The target is ribonuclease VapC from Methanomicrobia.

Target sequence: MKKYDIFLDASALVAYFNIEDEFHKVATEIIDTEQINLNLYTCDVTVLELQYVLWKKTDLPTAIDKTLGLVEAKDVTVLVSDIDDILSELEIFKLHPMPSFDALICSIMSRQGIELLVSFDREHFDAVNGIVRVESLKELKVKIGKK

Starting minibinder sequence: KLGGKKDYPPEIAKRARKIRIDTIELYVEQAKKSDDKDYYINNALDSLIDMIDDVEENDSLYTEEEKERLYKIRGSIAEEYPDEFLEYMKRRSR

This is the structural model for those sequences.
Amino acid sequence: MKKYDIFLDASALVAYFNIEDEFHKVATEIIDTEQINLNLYTCDVTVLELQYVLWKKTDLPTAIDKTLGLVEAKDVTVLVSDIDDILSELEIFKLHPMPSFDALICSIMSRQGIELLVSFDREHFDAVNGIVRVESLKELKVKIGKK
Amino acid sequence: KLGGKKDYPPEIAKRARKIRIDTIELYVEQAKKSDDKDYYINNALDSLIDMIDDVEENDSLYTEEEKERLYKIRGSIAEEYPDEFLEYMKRRSR
Repeated sequence: MKKYDIFLDASALVAYFNIEDEFHKVATEIIDTEQINLNLYTCDVTVLELQYVLWKKTDLPTAIDKTLGLVEAKDVTVLVSDIDDILSELEIFKLHPMPSFDALICSIMSRQGIELLVSFDREHFDAVNGIVRVESLKELKVKIGKK
Repeated sequence: KLGGKKDYPPEIAKRARKIRIDTIELYVEQAKKSDDKDYYINNALDSLIDMIDDVEENDSLYTEEEKERLYKIRGSIAEEYPDEFLEYMKRRSR
């Protein structure tokens, strides 16, 4: 079965780990799917964003527990950002002003050759060339079937 | 699906285990303050029983101090939250 690389931003991860999130069911359906063989990616600054948001939305032990679980998870690759990623993020930011973490994700995805993004942020990623944002398992199936 | 564990160097793995055990205790502390104690106790037990299972499968990976901490926490939860403990263990054995 063909493997598909897919990046998870903070909105996707928050939805996955917080049962009270409005997108919890959808995030779980995508991330836990057995219908598609997924290589799951995120990055270091996204993990830190997750930690902060979970703490504010839930509590201290939940934020620590879920963040550590994500970092240790065998099935998720946590990519490490460096100065080249920051420079590329600034070039993206110049062309498409957007939150810096979103631009950094685009930079890392580009260097890694990852086109698919799970994100519930409808405002910023859709303008970026080379990014295919999905917010449901149905949409993901459609996008990979066209490729 | 976000499961399994990466194979980290022993010094990193030991630091992660300490954080996990400390976090189990934080869950139990949170349960004492909360009306939703089932949520916090279930999360504590998920972590705790996973680690105890790992001890029993890979006993050389854990120090005696870590094992003692884990079993003491299990005993404490079973004593202080017996209904939650019993219900959790029933679900896990299925």

All structures and outcomes here are computed predictions, untested by experiment.

## Design 1: Gly4 and Lys5

The binder's N-terminal loop takes valine in place of Gly4, whose backbone hydrogen-bonds to the target's Lys74, and alanine in place of Lys5, which grazes Glu72 and Lys74. This binder is predicted to underperform the parent sequence, the best so far, which is kept. Val4 packs against Lys74, but the binder's Gly3 loses its backbone bond there, perhaps because the loop needs glycine's flexibility.

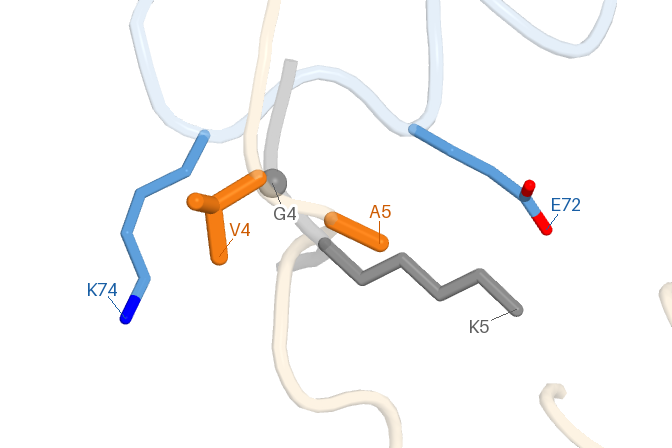
Valine at 4 and alanine at 5 near Glu72 and Lys74, with old side chains gray, new ones orange and target residues blue. Dashes in these pictures mark polar contacts in a single prediction; some don't hold up in repeat predictions, and the text doesn't count them.

## Design 2: Lys1 and Lys6

Methionine goes in place of Lys1, which touches the target's Asp32, and glutamine in place of Lys6, which hydrogen-bonds to the target backbone at Val71, Glu72, Ala73 and Val76. Given these mutations, the variant is expected to fall short of the parent in binding. Met1 loses its packing, and Gln6 loses the Val71 and Val76 bonds. Lysine's charged tip probably suits these backbone carbonyls at a helix end better than an amide does.

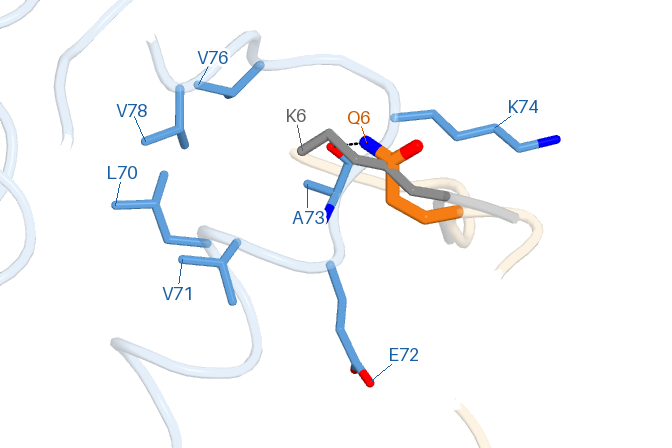
Glutamine in place of Lys6, beside target residues Val71 to Lys74 and Val76.

## Design 3: Lys18

The first helix takes glutamate in place of Lys18, which has no lasting target contact. Predicted binding is about the same, and the parent stays. Glu18 also stays clear of the target, which likely explains the tolerance.

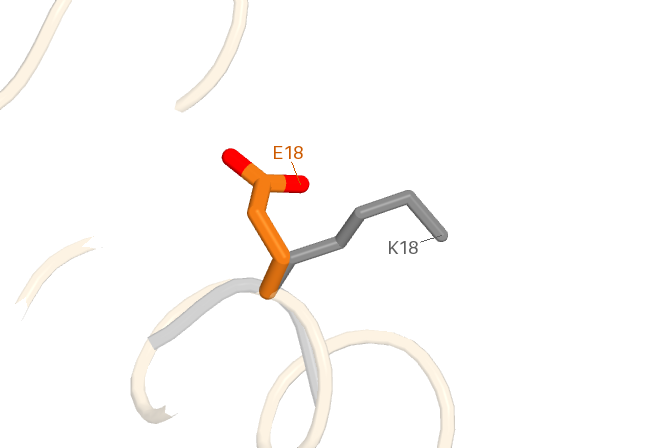
Glutamate in place of Lys18, with no target residue close enough to show.

## Design 4: Lys1 and Thr23

Proline goes in place of Lys1, by the target's Asp32, and valine in place of Thr23, which lies against the target's Pro61, Ile64 and Asp65. This binder is predicted to outbind the parent and replaces it. Pro1 only brushes the target, Val23 keeps Ile64 and Asp65, and the binder's Gln30 reaches Pro61. A methyl may suit greasy Ile64 better than threonine's hydroxyl, though neither mutation is tested alone.

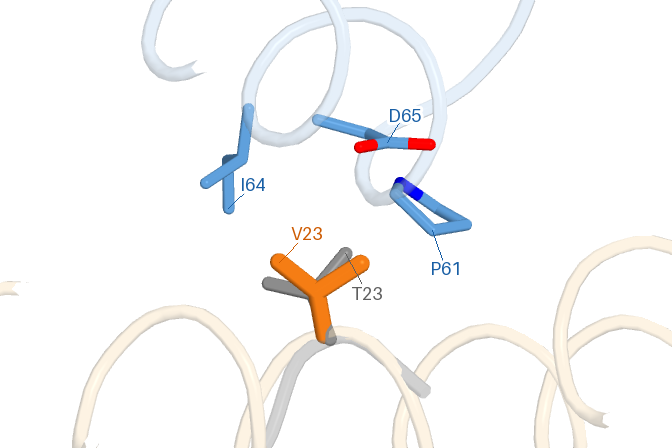
Valine in place of Thr23, with the target's Pro61, Ile64 and Asp65.

## Design 5: Arg20

Glycine goes in place of Arg20, which forms salt bridges with the target's Asp65 and Glu72 and rests on Leu68. Given glycine, the variant is expected to roughly equal the parent in binding, so arginine stays. Gly20 merely grazes Leu68. The contacts do not explain this tolerance, though exposed salt bridges often add little.

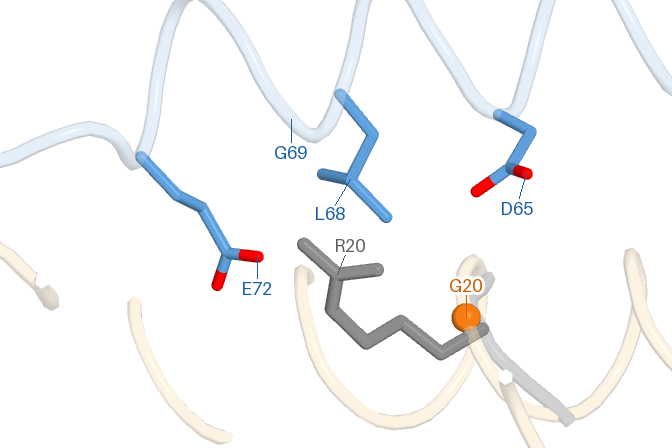
Glycine in place of Arg20, near the target's Asp65, Leu68 and Glu72.

## Design 6: Lys6, Val23 and Tyr40

This design has glutamate in place of Lys6, which grips the target's backbone, and alanine in place of both Val23, on the target's Ile64 and Asp65, and second-helix Tyr40, which hydrogen-bonds to the target's Asp59. Predicted binding drops sharply, and the parent stays. The binder cannot be placed reliably. Carbonyls should repel glutamate and the alanines remove packing surface, but the effects cannot be separated.

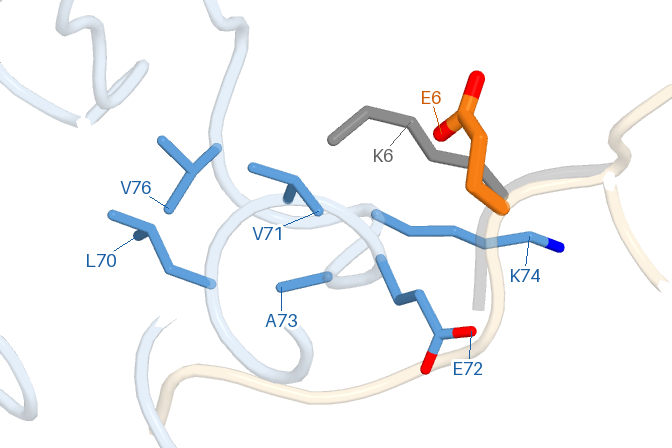
Glutamate in place of Lys6, with target residues Leu70 to Lys74 and Val76.

## Design 7: Pro1, Ala16 and Tyr27

Valine goes in place of Pro1 and methionine in place of Ala16, both barely in contact, and glutamate in place of Tyr27, which covers the target's Pro61 and hydrogen-bonds to Asp65. This binder is predicted to underperform the parent and is dropped. Val1's backbone bonds to the target's Asp32 and Met16 reaches Leu68 and Glu72, but Glu27 keeps only Pro61. Repulsion from Asp65 may outweigh the gains.

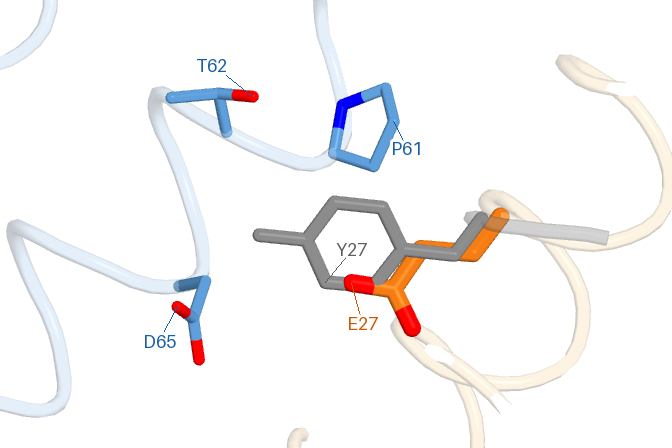
Glutamate in place of Tyr27, near the target's Pro61, Thr62 and Asp65.

## Design 8: Leu2, Ile19 and Gln30

Isoleucine goes in place of Leu2, nestled among the target's Tyr16, Ile31 and Val76; valine in place of Ile19, on Leu68; and methionine in place of Gln30, on Asp59 and Pro61. Given these mutations, the variant is expected to bind about as well as the parent, which stays. Ile2 adds the target's Phe17 and Leu70 but loses a backbone bond to Tyr16, Val19 keeps Leu68, and Met30 keeps only Pro61. The changes may be mild or may cancel.

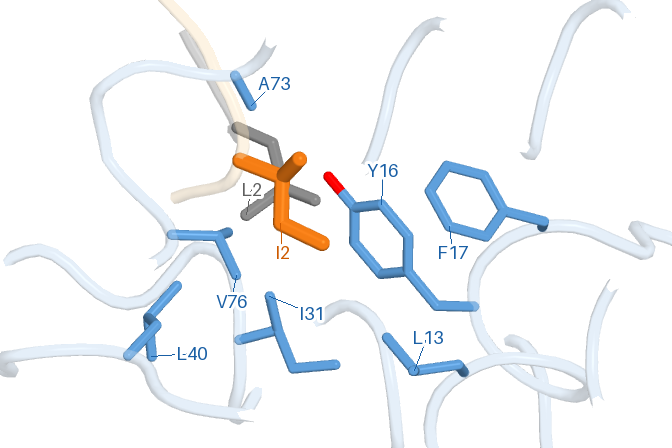
Isoleucine in place of Leu2, among the target's Tyr16, Phe17, Ile31 and Val76.

## Design 9: Tyr8

The loop takes leucine in place of Tyr8, which hydrogen-bonds to the target's Val71 backbone and leans on Glu72. Predicted binding hardly changes, and tyrosine stays. Leu8 only skims Glu72, suggesting that the hydrogen bond is dispensable.

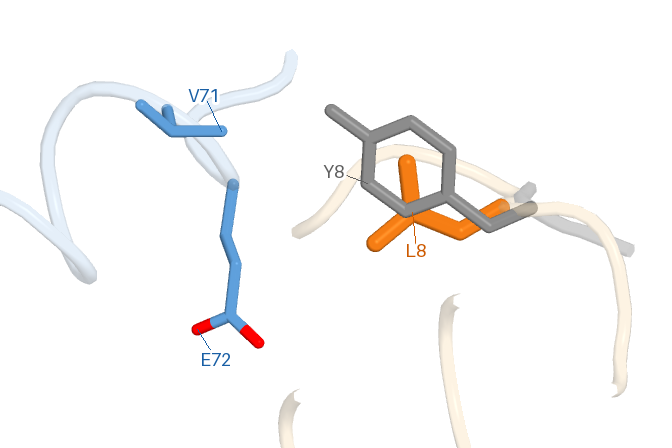
Leucine in place of Tyr8, beside the target's Val71 and Glu72.

## Design 10: Pro1, Arg20 and Leu26

Valine goes in place of the lightly engaged Pro1, tyrosine in place of salt-bridging Arg20, and methionine in place of Leu26, which sits on the target's Leu60 and Pro61. This binder is predicted to underperform the parent badly and is dropped. Yet Val1 packs on the target's Asp32, Tyr20 hydrogen-bonds to Gly69 and Glu72, and Met26 adds Ile64. The salt bridges and Leu2's backbone bond disappear, but earlier designs tolerate each loss, so the contacts leave the drop unexplained.

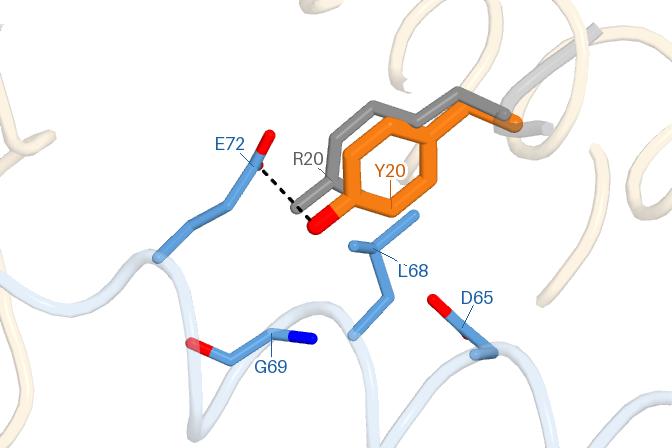
Tyrosine in place of Arg20, with the target's Asp65, Leu68, Gly69 and Glu72.

## Design 11: Ala16

The first helix takes phenylalanine in place of Ala16, which scarcely reaches the target's Leu68 and Glu72. Given phenylalanine, the variant is expected to surpass the parent in binding, and it becomes the new parent. The ring covers Leu68, Val71 and Glu72, probably burying nonpolar surface that alanine leaves open. The binder's Lys5 also takes over from Tyr8 in packing against Glu72.

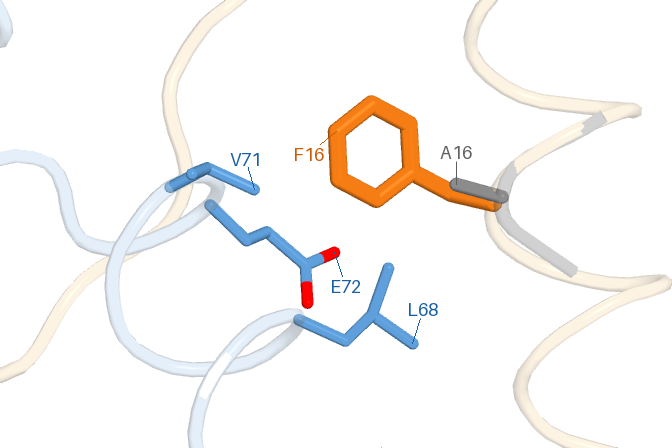
Phenylalanine in place of Ala16, against the target's Leu68, Val71 and Glu72.

## Design 12: Lys6 and Gln30

Alanine goes in place of both Lys6, the link to the target's backbone, and Gln30, which touches the target's Asp59 and Pro61. Predicted binding decreases, and the parent stays. Ala6 retains only its backbone bond to Glu72, and Ala30 loses contact. As with glutamine at position 6, the missing lysine bonds are a likely cause.

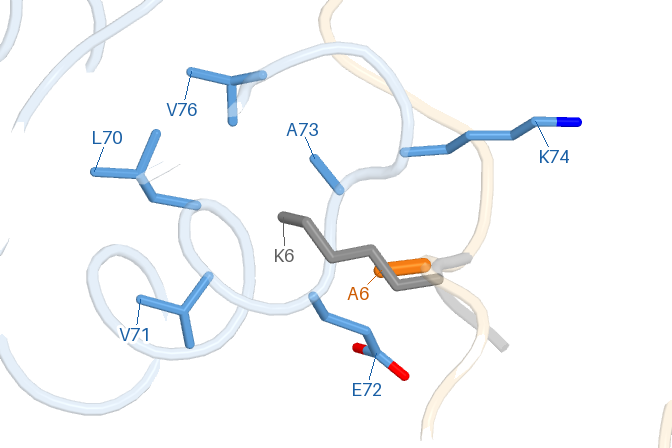
Alanine in place of Lys6, beside target residues Val71 to Lys74 and Val76.

## Design 13: Phe16 and Arg20

Histidine goes in place of Phe16 and leucine in place of Arg20, which both touch the target's Leu68 and Glu72. This binder is predicted to fall far below the parent and is dropped. His16 hydrogen-bonds to Glu72 but loses Val71, while Leu20 keeps only Leu68. A polar ring may suit this patch poorly, and the lost salt bridges could add to the cost.

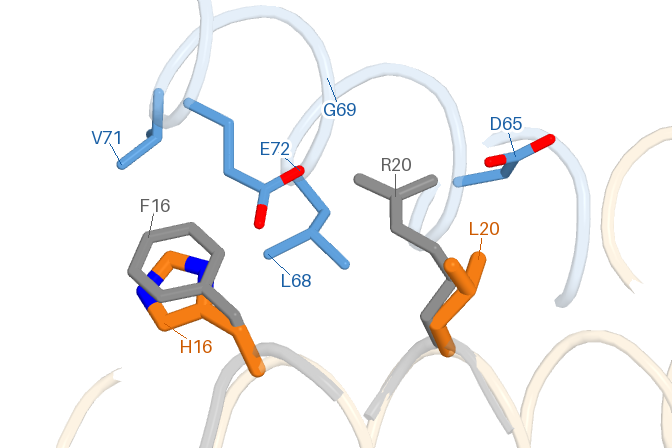
Histidine at 16 and leucine at 20, near the target's Asp65, Leu68, Val71 and Glu72.

## Design 14: Pro1 and Phe16

Lysine goes in place of the loosely held Pro1, and leucine in place of Phe16, which spans the target's Leu68, Val71 and Glu72. Given these mutations, the variant is expected to bind less well than the parent, which stays. Lys1's backbone bonds to the target's Tyr16 and Asp32, but Leu16 touches only Glu72, plausibly leaving the nonpolar patch uncovered.

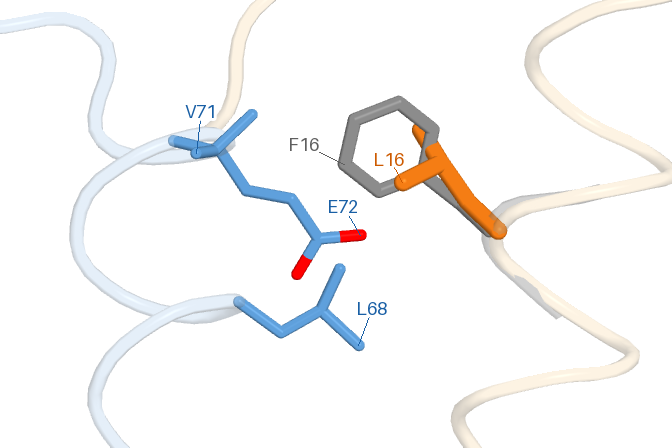
Leucine in place of Phe16, with the target's Leu68, Val71 and Glu72.

## Design 15: Asp7, Ala13 and Glu87

This design has asparagine in place of loop residue Asp7, arginine in place of Ala13 in the first helix, and lysine in place of Glu87 in the fourth. None holds a target contact. Predicted binding increases, making this the new parent. The new residues make no lasting contacts either. Each shifts the binder's charge in the positive direction, which may suit the acidic target surface.

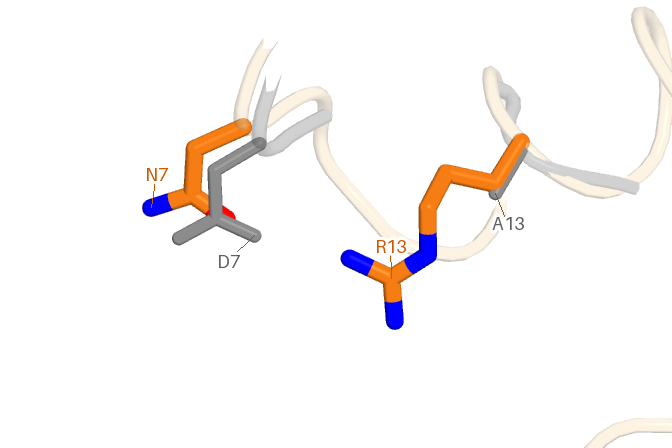
Asparagine at 7 and arginine at 13, with no target residue close enough to show.

## Design 16: Phe16

The sole mutation is leucine in place of Phe16, the ring on the target's Leu68, Val71 and Glu72. This binder is predicted to underperform the parent, so phenylalanine stays. Leu16 misses Val71, and the binder's Lys5 leaves Glu72. With the mutation isolated, the ring's broader reach looks like its advantage.

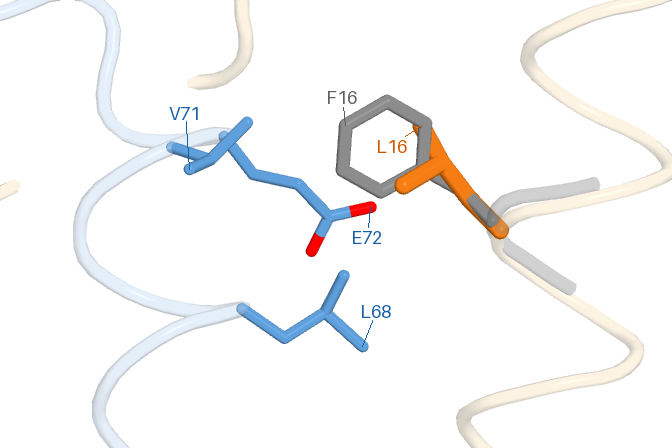
Leucine in place of Phe16, beside the target's Leu68, Val71 and Glu72.

## Design 17: Leu26

Threonine goes in place of Leu26, which packs against the target's Leu60 and Pro61. Given threonine, the variant is expected to fall short of the parent in binding and is dropped. Thr26 loses Leu60, probably being too short and polar, and a hydrogen bond from the binder's Tyr39 to the target's Thr62 does not compensate.

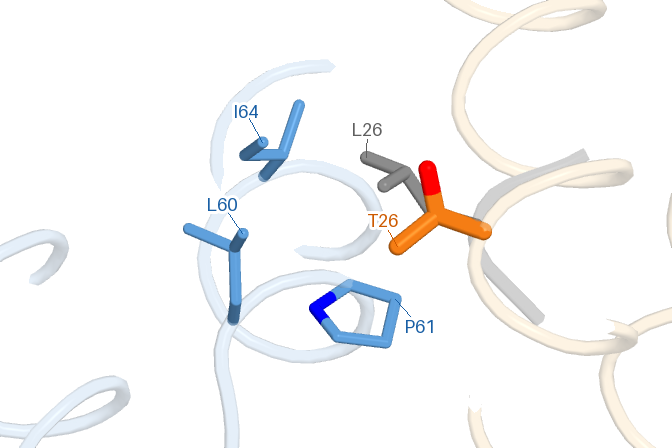
Threonine in place of Leu26, near the target's Leu60, Pro61 and Ile64.

## Design 18: Leu2 and Arg20

Phenylalanine goes in place of Leu2, on the target's Tyr16, Ile31 and Val76, and glutamate in place of Arg20, the partner of Asp65 and Glu72. Predicted binding decreases, and the parent stays. Phe2 adds the target's Phe17, Leu70 and Ala73, but the binder's Gly3 loses a backbone bond to Asp75, and Glu20 only grazes Leu68. Repulsion between acids or displacement of the loop could be responsible.

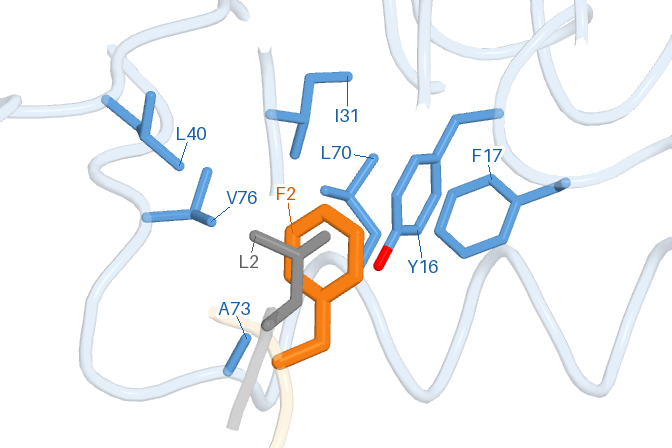
Phenylalanine in place of Leu2, among the target's Tyr16, Phe17, Ile31, Leu70, Ala73 and Val76.

## The resulting binder

Design 15 is the best overall, with a confidently modelled interface and far better predicted binding than the start. It carries Pro1, Asn7, Arg13, Phe16, Val23 and Lys87.

Final sequence: PLGGKKNYPPEIRKRFRKIRIDVIELYVEQAKKSDDKDYYINNALDSLIDMIDDVEENDSLYTEEEKERLYKIRGSIAEEYPDEFLKYMKRRSR

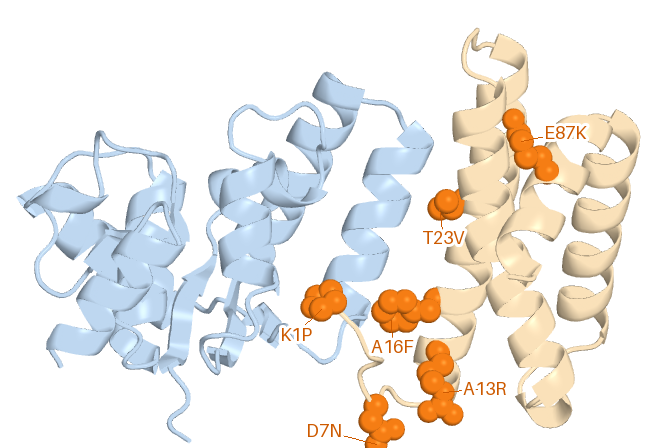
The final complex, with the target pale blue, the binder pale orange and the mutated side chains as orange spheres.

The predictions favor a binder that lays a helix along target residues 59 to 72 and a loop along the turn beyond. In the loop, they favor leucine or isoleucine at position 2 for the target's Tyr16, Ile31 and Val76, glycines at 3 and 4 for backbone pairing, and Lys6 for the exposed carbonyls, although most of this evidence comes from combined mutations.

On the binder's helix, the clearest preferences are phenylalanine at 16, over the target's Leu68 and Val71, and leucine at 26, on Leu60 and Pro61. Aliphatic side chains at 19 and 23 cover Leu68 and Ile64, while binder Tyr27 and Tyr40 hydrogen-bond to the target's Asp65 and Asp59. Arginine is the safest choice at 20: glycine is tolerated, but designs carrying tyrosine, leucine or glutamate there fare worse.

The predictions disfavor smaller or polar side chains at binder positions 16 and 26, and designs with acids at 6, 20 or 27. Positive charge outside the interface may help, whereas extra contacts alone do not ensure better predicted binding.